The target is a BFN domain-containing protein from Granulicella, and the sequence used may represent a single domain of it. The binding site centers on strands carrying hydrophobic and acidic side chains, bordered by a helical segment and several loops.

Target sequence: MTAEDIEVLKESVDRVLAIELVAGEQFFAEIVMVVDEPPTPDVFVLRVLREPDGVFVATSNTGESFLLADISRVARIPGVDYSSE

The starting binder is a 118-residue nanobody (VHH): QVKLEESGGGLVQAGGSLRLSCAASGSTFIFSRMGWFRQAPGKEREFVADIKKDGISSYYADSVKGRFTIYRDNYKNTVYLQMNSLKPEDTAVYYCNAYDRRGPQYYWGQGTQVTVSS

Here is the predicted structure of the unmutated complex.
Amino acid sequence: MTAEDIEVLKESVDRVLAIELVAGEQFFAEIVMVVDEPPTPDVFVLRVLREPDGVFVATSNTGESFLLADISRVARIPGVDYSSE
Amino acid sequence: QVKLEESGGGLVQAGGSLRLSCAASGSTFIFSRMGWFRQAPGKEREFVADIKKDGISSYYADSVKGRFTIYRDNYKNTVYLQMNSLKPEDTAVYYCNAYDRRGPQYYWGQGTQVTVSS
């Protein structure tokens, strides 16, 4: 991930991002917490699906942790509000 | 200055229960998320549970799902963790956290020890 992508993660807690793993898997997830600290920087997320009406719905209430090194990129989703309010 | 203070930790036998509390002081607002992390000796800090300001949207680590319940009282600015069916693997220091999206900023407590004996 780029430094810009890491900042997008940190700014998007409580919001959904598009995530692509180094292994190639792509999914949407709500960002719960970012730990940008050595030795194993990671992010805790909730996987979500985009419903036909455009609403994101969690597939379970169980979260997952990913090493930042295992994430290829992240992206904001058009139409989602990332403001601090 | 915002401060988080955990309480309710202690020593309990396996299969027992504890209720942790974390009161936020120095804040006049409701945090967007409050939650619990834990750290056992020699291990990285681990997510346990998290709850949004609505007091309904709650999330858990797989290892505690079905045994732990998080809830919050926004009037008291306090988050709780009810821990049932405790296992020795649950032994850790439990840390409260609160997230202020306006900053954005995380706040952390100093931790409370939970020890589960077999």

Numbering runs sequentially along each chain and follows no antibody scheme. Residues belong to the binder unless marked as the target's. All structures and binding changes come from computational prediction of each variant's interface, and none is measured.

## Step 1: P104->F

The P104->F substitution in CDR3 is predicted to stabilize binding. Proline makes no consistent contact, whereas phenylalanine lies against target E11, S83 and S84, and nearby R101 and R102 gain contacts with target E85. The ring probably helps by covering previously unused surface. This variant becomes the baseline, the best design so far, against which the next step is judged.

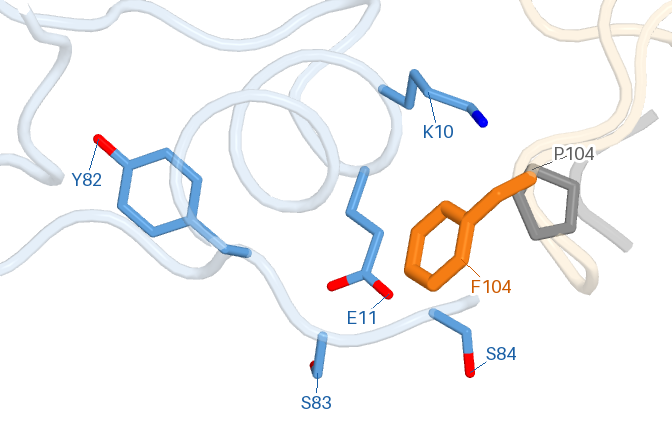
P104->F, with the old side chain in gray, the new one in orange, and target K10, E11, Y82, S83 and S84 in blue. The close-ups each come from a single predicted structure, whose polar contacts are dashed; the discussion ignores those that don't recur across predictions.

## Step 2: Y59->V

Taken alone, Y59->V in CDR2 is predicted to give much tighter binding than the baseline. Tyrosine contacts target L46 and N61, while valine contacts target V32 and L46. F47 also reaches target V32 and Y60 settles against target N61, although D50 eases off target V32 and R101 leaves target E85. A compact nonpolar side chain appears to fit this hydrophobic patch better. V59 is carried forward.

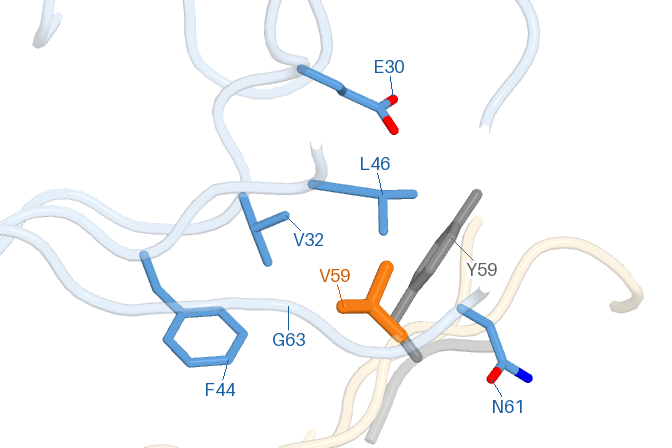
Y59->V with target V32, F44, L46 and N61 among the surrounding residues.

## Step 3: F29->I

For F29->I in CDR1, the model shows essentially no difference in complex formation. Neither side chain engages the target consistently, which probably explains why exchanging one hydrophobic residue for another matters little. The baseline keeps F29.

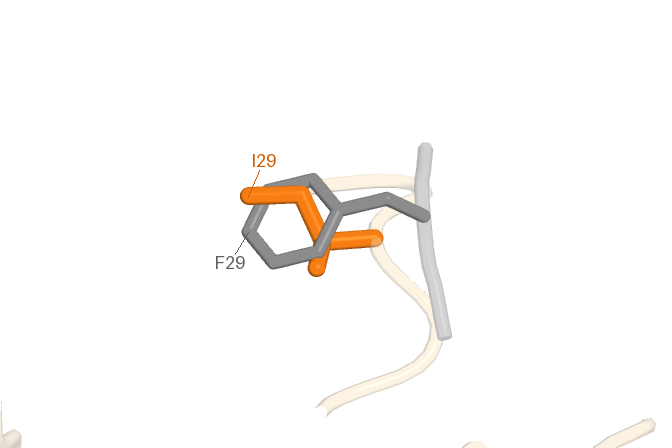
F29->I, with no target residue near enough to be drawn.

## Step 4: R33->Y

R33->Y in CDR1 is expected to give a much worse binder. Arginine forms salt bridges with target D14 and E30 and rests against target V32. Tyrosine hydrogen-bonds to both acids and contacts target V13, but carries no charge. Neutral hydrogen bonds seem a poor replacement for the ion pairs, even though K52 gains a salt bridge to target D14. R33 stays.

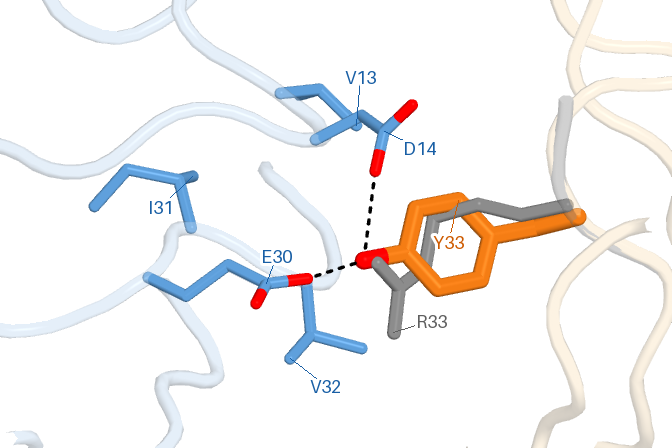
R33->Y beside target V13, D14, E30, I31 and V32.

## Step 5: D50->Y

The computed effect of D50->Y in CDR2 is strongly destabilizing for binding. Aspartate only grazes target V32, while tyrosine presses against it and hydrogen-bonds to target E30. Other hydrogen bonds appear nearby, but R33 loses its salt bridge to target E30, and both R33 and V59 lose their packing against target V32. The large ring probably makes its contacts at its neighbors' expense. D50 is retained.

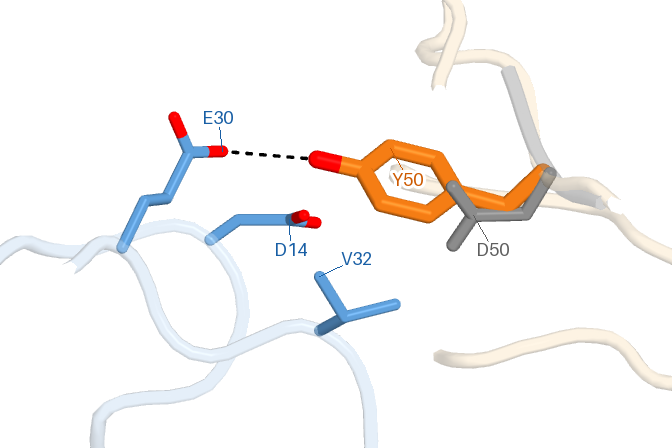
D50->Y with target D14, E30 and V32.

## Step 6: S32->H/S58->T

The S32->H/S58->T variant, altered in CDR1 and CDR2, is predicted to bind more tightly than the baseline. Histidine, like serine, only brushes target D14, while threonine turns a marginal contact with target N61 into a hydrogen bond. Framework R45 gains contact with target V35 and a salt bridge to target D42, D50 returns to target V32, and Y60 loses its packing against target N61. Neither substitution can be credited separately, and both enter the baseline.

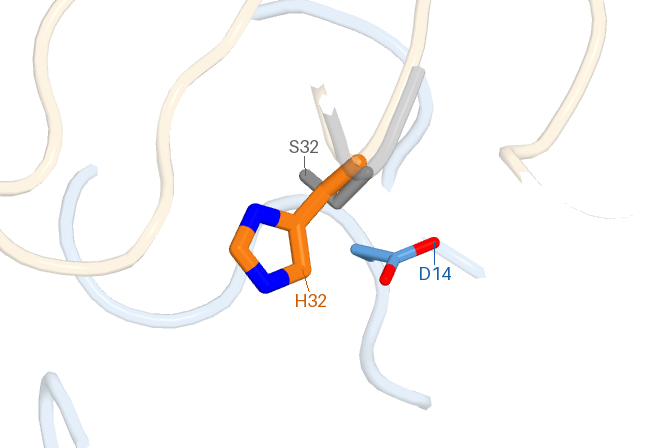
S32->H beside target D14.

## Step 7: Y106->H

Y106->H in CDR3 makes no appreciable difference to modeled complex formation. Tyrosine contacts target V13 and M33 and hydrogen-bonds to the backbone of target V34. Histidine keeps only the contact with target M33, suggesting that the others are dispensable. The baseline is unchanged.

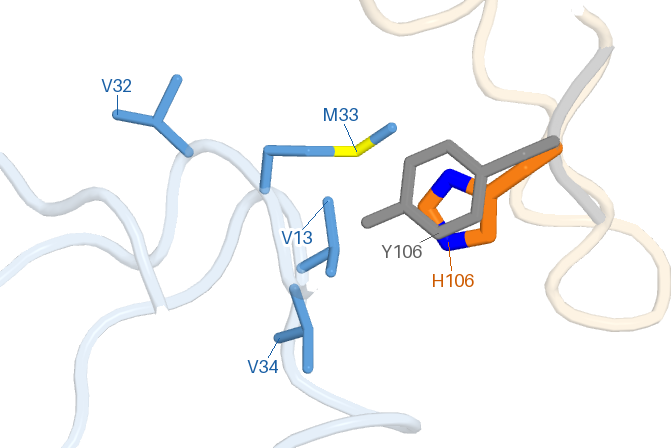
Y106->H with target V13, V32, M33 and V34.

## Step 8: R101->V

R101->V in CDR3 is expected to give a worse binder. Arginine hydrogen-bonds to the backbone of target E11, V13, Y82 and S83, and lies against target R15 despite their like charges. The short valine side chain cannot form these bonds and makes only glancing contact. The backbone network apparently outweighs any repulsion, and R101 stays.

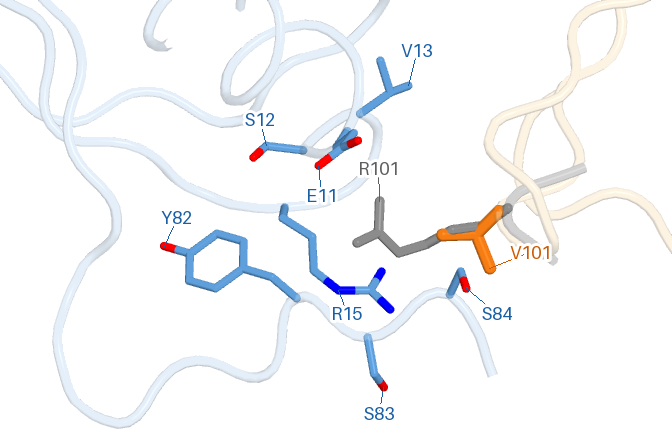
R101->V among target E11, V13, R15, Y82, S83 and S84.

## Step 9: V59->G

V59->G is predicted to destabilize binding severely. Valine sits against target V32 and L46, whereas glycine only skims target L46 and N61. Removing the side chain probably leaves the hydrophobic patch uncovered and may loosen the local backbone, so smaller size alone does not explain valine's advantage over tyrosine. V59 is kept.

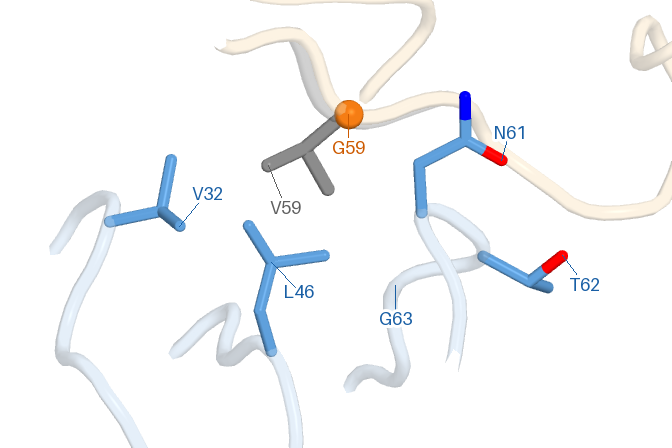
V59->G with target V32, L46, N61, T62 and G63.

## Step 10: T58->L

The T58->L variant may well bind as tightly as the baseline, according to the prediction. Leucine gives up the hydrogen bond to target N61, while E44 gains packing against target T40 and K52 a salt bridge to target D14. Either the hydrogen bond contributes little or these gains offset its loss. T58 remains.

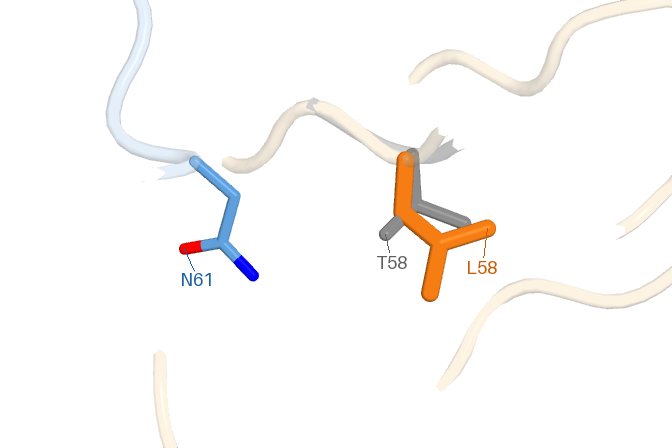
T58->L beside target N61.

## Step 11: V59->N

The modeled consequence of V59->N for complex formation is a large loss. Asparagine still meets target L46 but no longer target V32. Packing also lapses between R33 and target D14 and between F37 and target F44, as does the hydrogen bond from E44 to target T40. Because asparagine is close to valine in size, its polarity and shape are the likely problems. The baseline keeps valine.

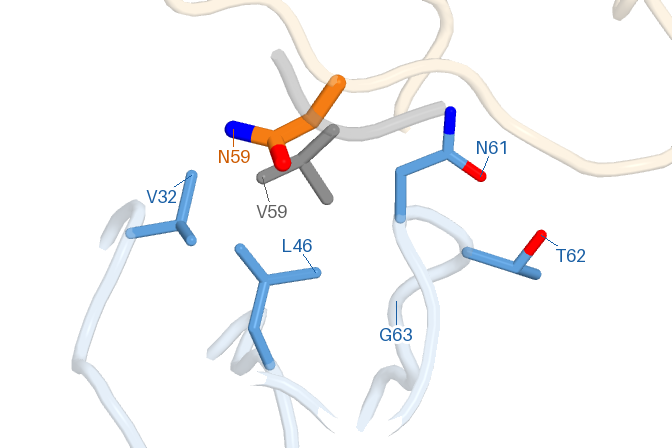
V59->N with target V32, L46, N61, T62 and G63.

## Step 12: R33->F/F104->Y

R33->F/F104->Y is expected to give a much poorer binder. F33 contacts only target V13, forfeiting the salt bridges to target D14 and E30, while Y104 preserves the contacts with target E11 and S84. Among other shifts, K52 pairs with target D14 and R45 disengages from target V35 and D42. Loss of the arginine is the likelier cause, given R33->Y, but this step does not isolate it. Neither substitution is kept.

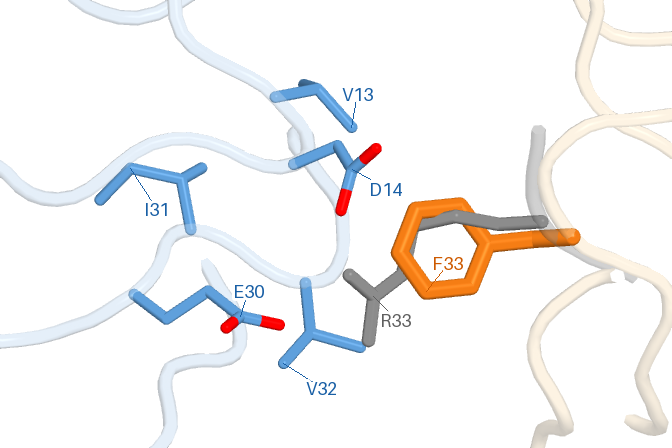
R33->F beside target V13, D14, E30, I31 and V32.

## Step 13: D50->L

D50->L is computed to be strongly destabilizing for binding. Leucine contacts target V32 as aspartate does, and R33 gains a hydrogen bond to that residue's backbone. R45 loses its salt bridge to target D42, and Y106 its contact with target V13. These shifts do not readily explain so large an effect. Since tyrosine also fares badly, the small, acidic aspartate may help position neighboring R33. D50 stays.

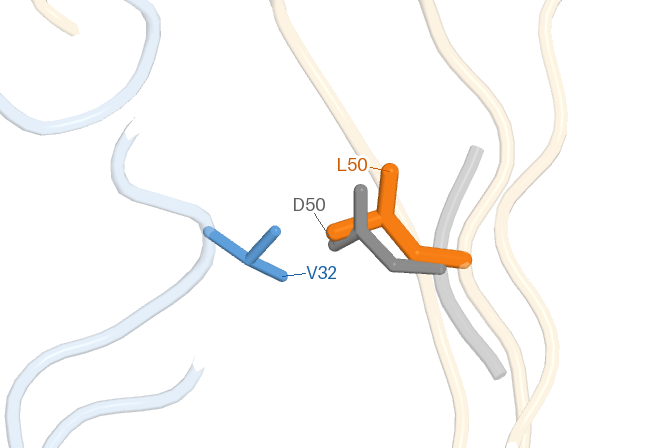
D50->L beside target V32.

## Step 14: H32->R

Taken alone, H32->R is predicted to leave binding about as tight as in the baseline. Histidine has only a marginal contact with target D14, while arginine forms a salt bridge with target E85. That acid also comes close to binder D100, so repulsion may cancel the benefit, or an ion pair at the rim may simply add little. H32 is retained.

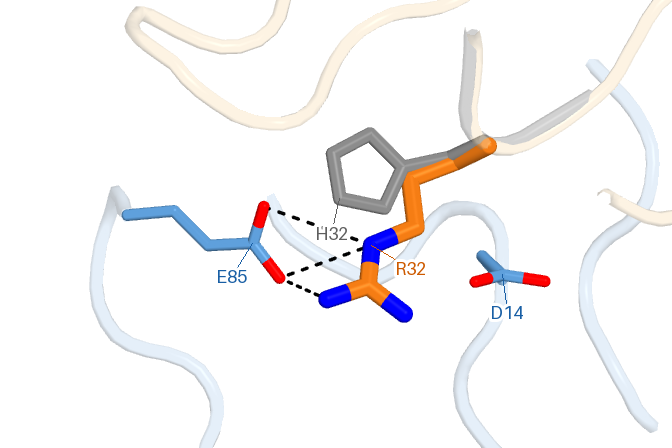
H32->R with target D14 and E85.

## Step 15: K52->Y/Y99->H

K52->Y/Y99->H, spanning CDR2 and CDR3, brings a large predicted loss in complex formation. Y52 lies against target D14 but lacks lysine's salt bridge to target E30, while H99 maintains the contact with target V13. Some contacts form elsewhere, but F37 leaves target F44 and Y106 loses its hydrogen bond to target V34. The missing positive charge is a plausible cause, although the two effects cannot be separated. Neither substitution is carried forward.

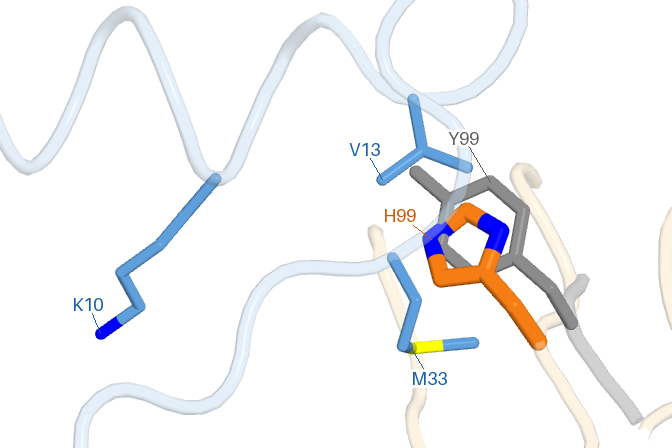
Y99->H with target K10, V13 and M33.

## Step 16: T58->N/R101->H

T58->N/R101->H is expected to give a weaker binder. N58 preserves the hydrogen bond to target N61, but H101 loses arginine's bonds to the target backbone and only grazes target S84. F37 also loses contact with target F44. The resemblance to R101->V points toward position 101, without excluding a contribution from position 58. The baseline is unchanged.

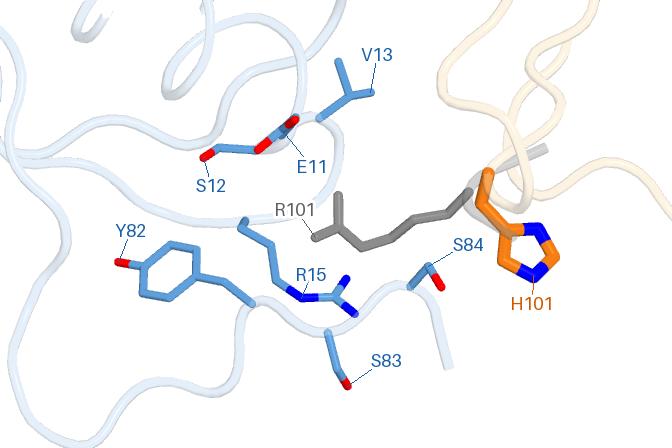
R101->H among target E11, V13, R15, Y82, S83 and S84.

## Step 17: Y106->L

Y106->L is predicted to be roughly neutral for binding. Like histidine, leucine retains the contact with target M33 and gives up those with target V13 and V34, while R101 and G103 gain backbone hydrogen bonds to target S84. Covering the methionine may be all that this position needs to do. Y106 remains.

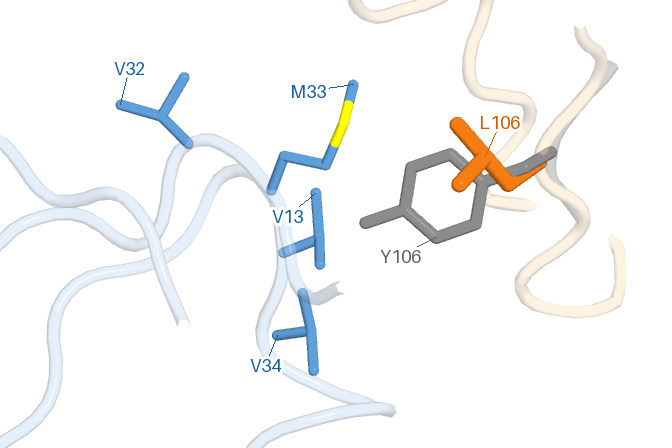
Y106->L with target V13, V32, M33 and V34.

## The final design and the target's preferences

The best design is the baseline from step 6, S32->H/S58->T/Y59->V/P104->F. It is predicted to bind far better than the starting nanobody, and its interface is modeled with confidence.

Final sequence: QVKLEESGGGLVQAGGSLRLSCAASGSTFIFHRMGWFRQAPGKEREFVADIKKDGISTVYADSVKGRFTIYRDNYKNTVYLQMNSLKPEDTAVYYCNAYDRRGFQYYWGQGTQVTVSS

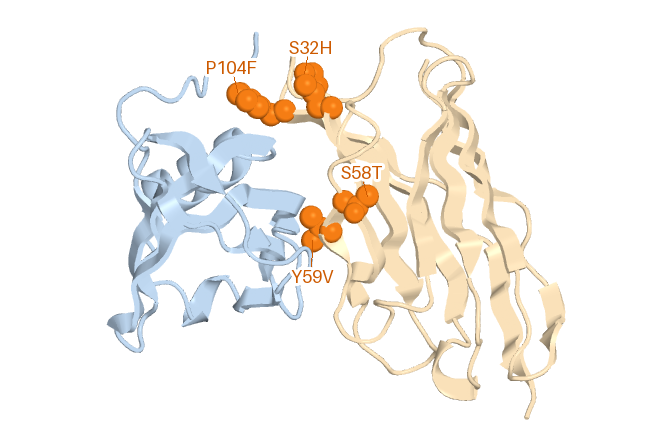
The final complex, with the target in pale blue, the binder in pale orange, and side chains that differ from the start as orange spheres.

The predictions favor nonpolar coverage of target V32, M33, F44 and L46. Valine at binder position 59 suits this patch much better than tyrosine, glycine or asparagine. Framework F37, F47 and W108 cover it as well, although no step varies them. Beside the patch, target D14 and E30 appear to call for positive charge, supplied by R33 and probably K52, with aspartate preferred at position 50.

In CDR3, the predictions favor arginine at 101 to bond with the target backbone, and phenylalanine over proline at 104 to cover target E11 and S84. H32 and T58 help as a pair, yet each tolerates a replacement, as do F29 and Y106. The changes to avoid are aromatic residues at 33, bulky hydrophobic residues at 50, a large, polar or absent side chain at 59, and shorter side chains at 101. A new contact is unlikely to improve predicted binding if it displaces the central salt bridges or the hydrophobic packing.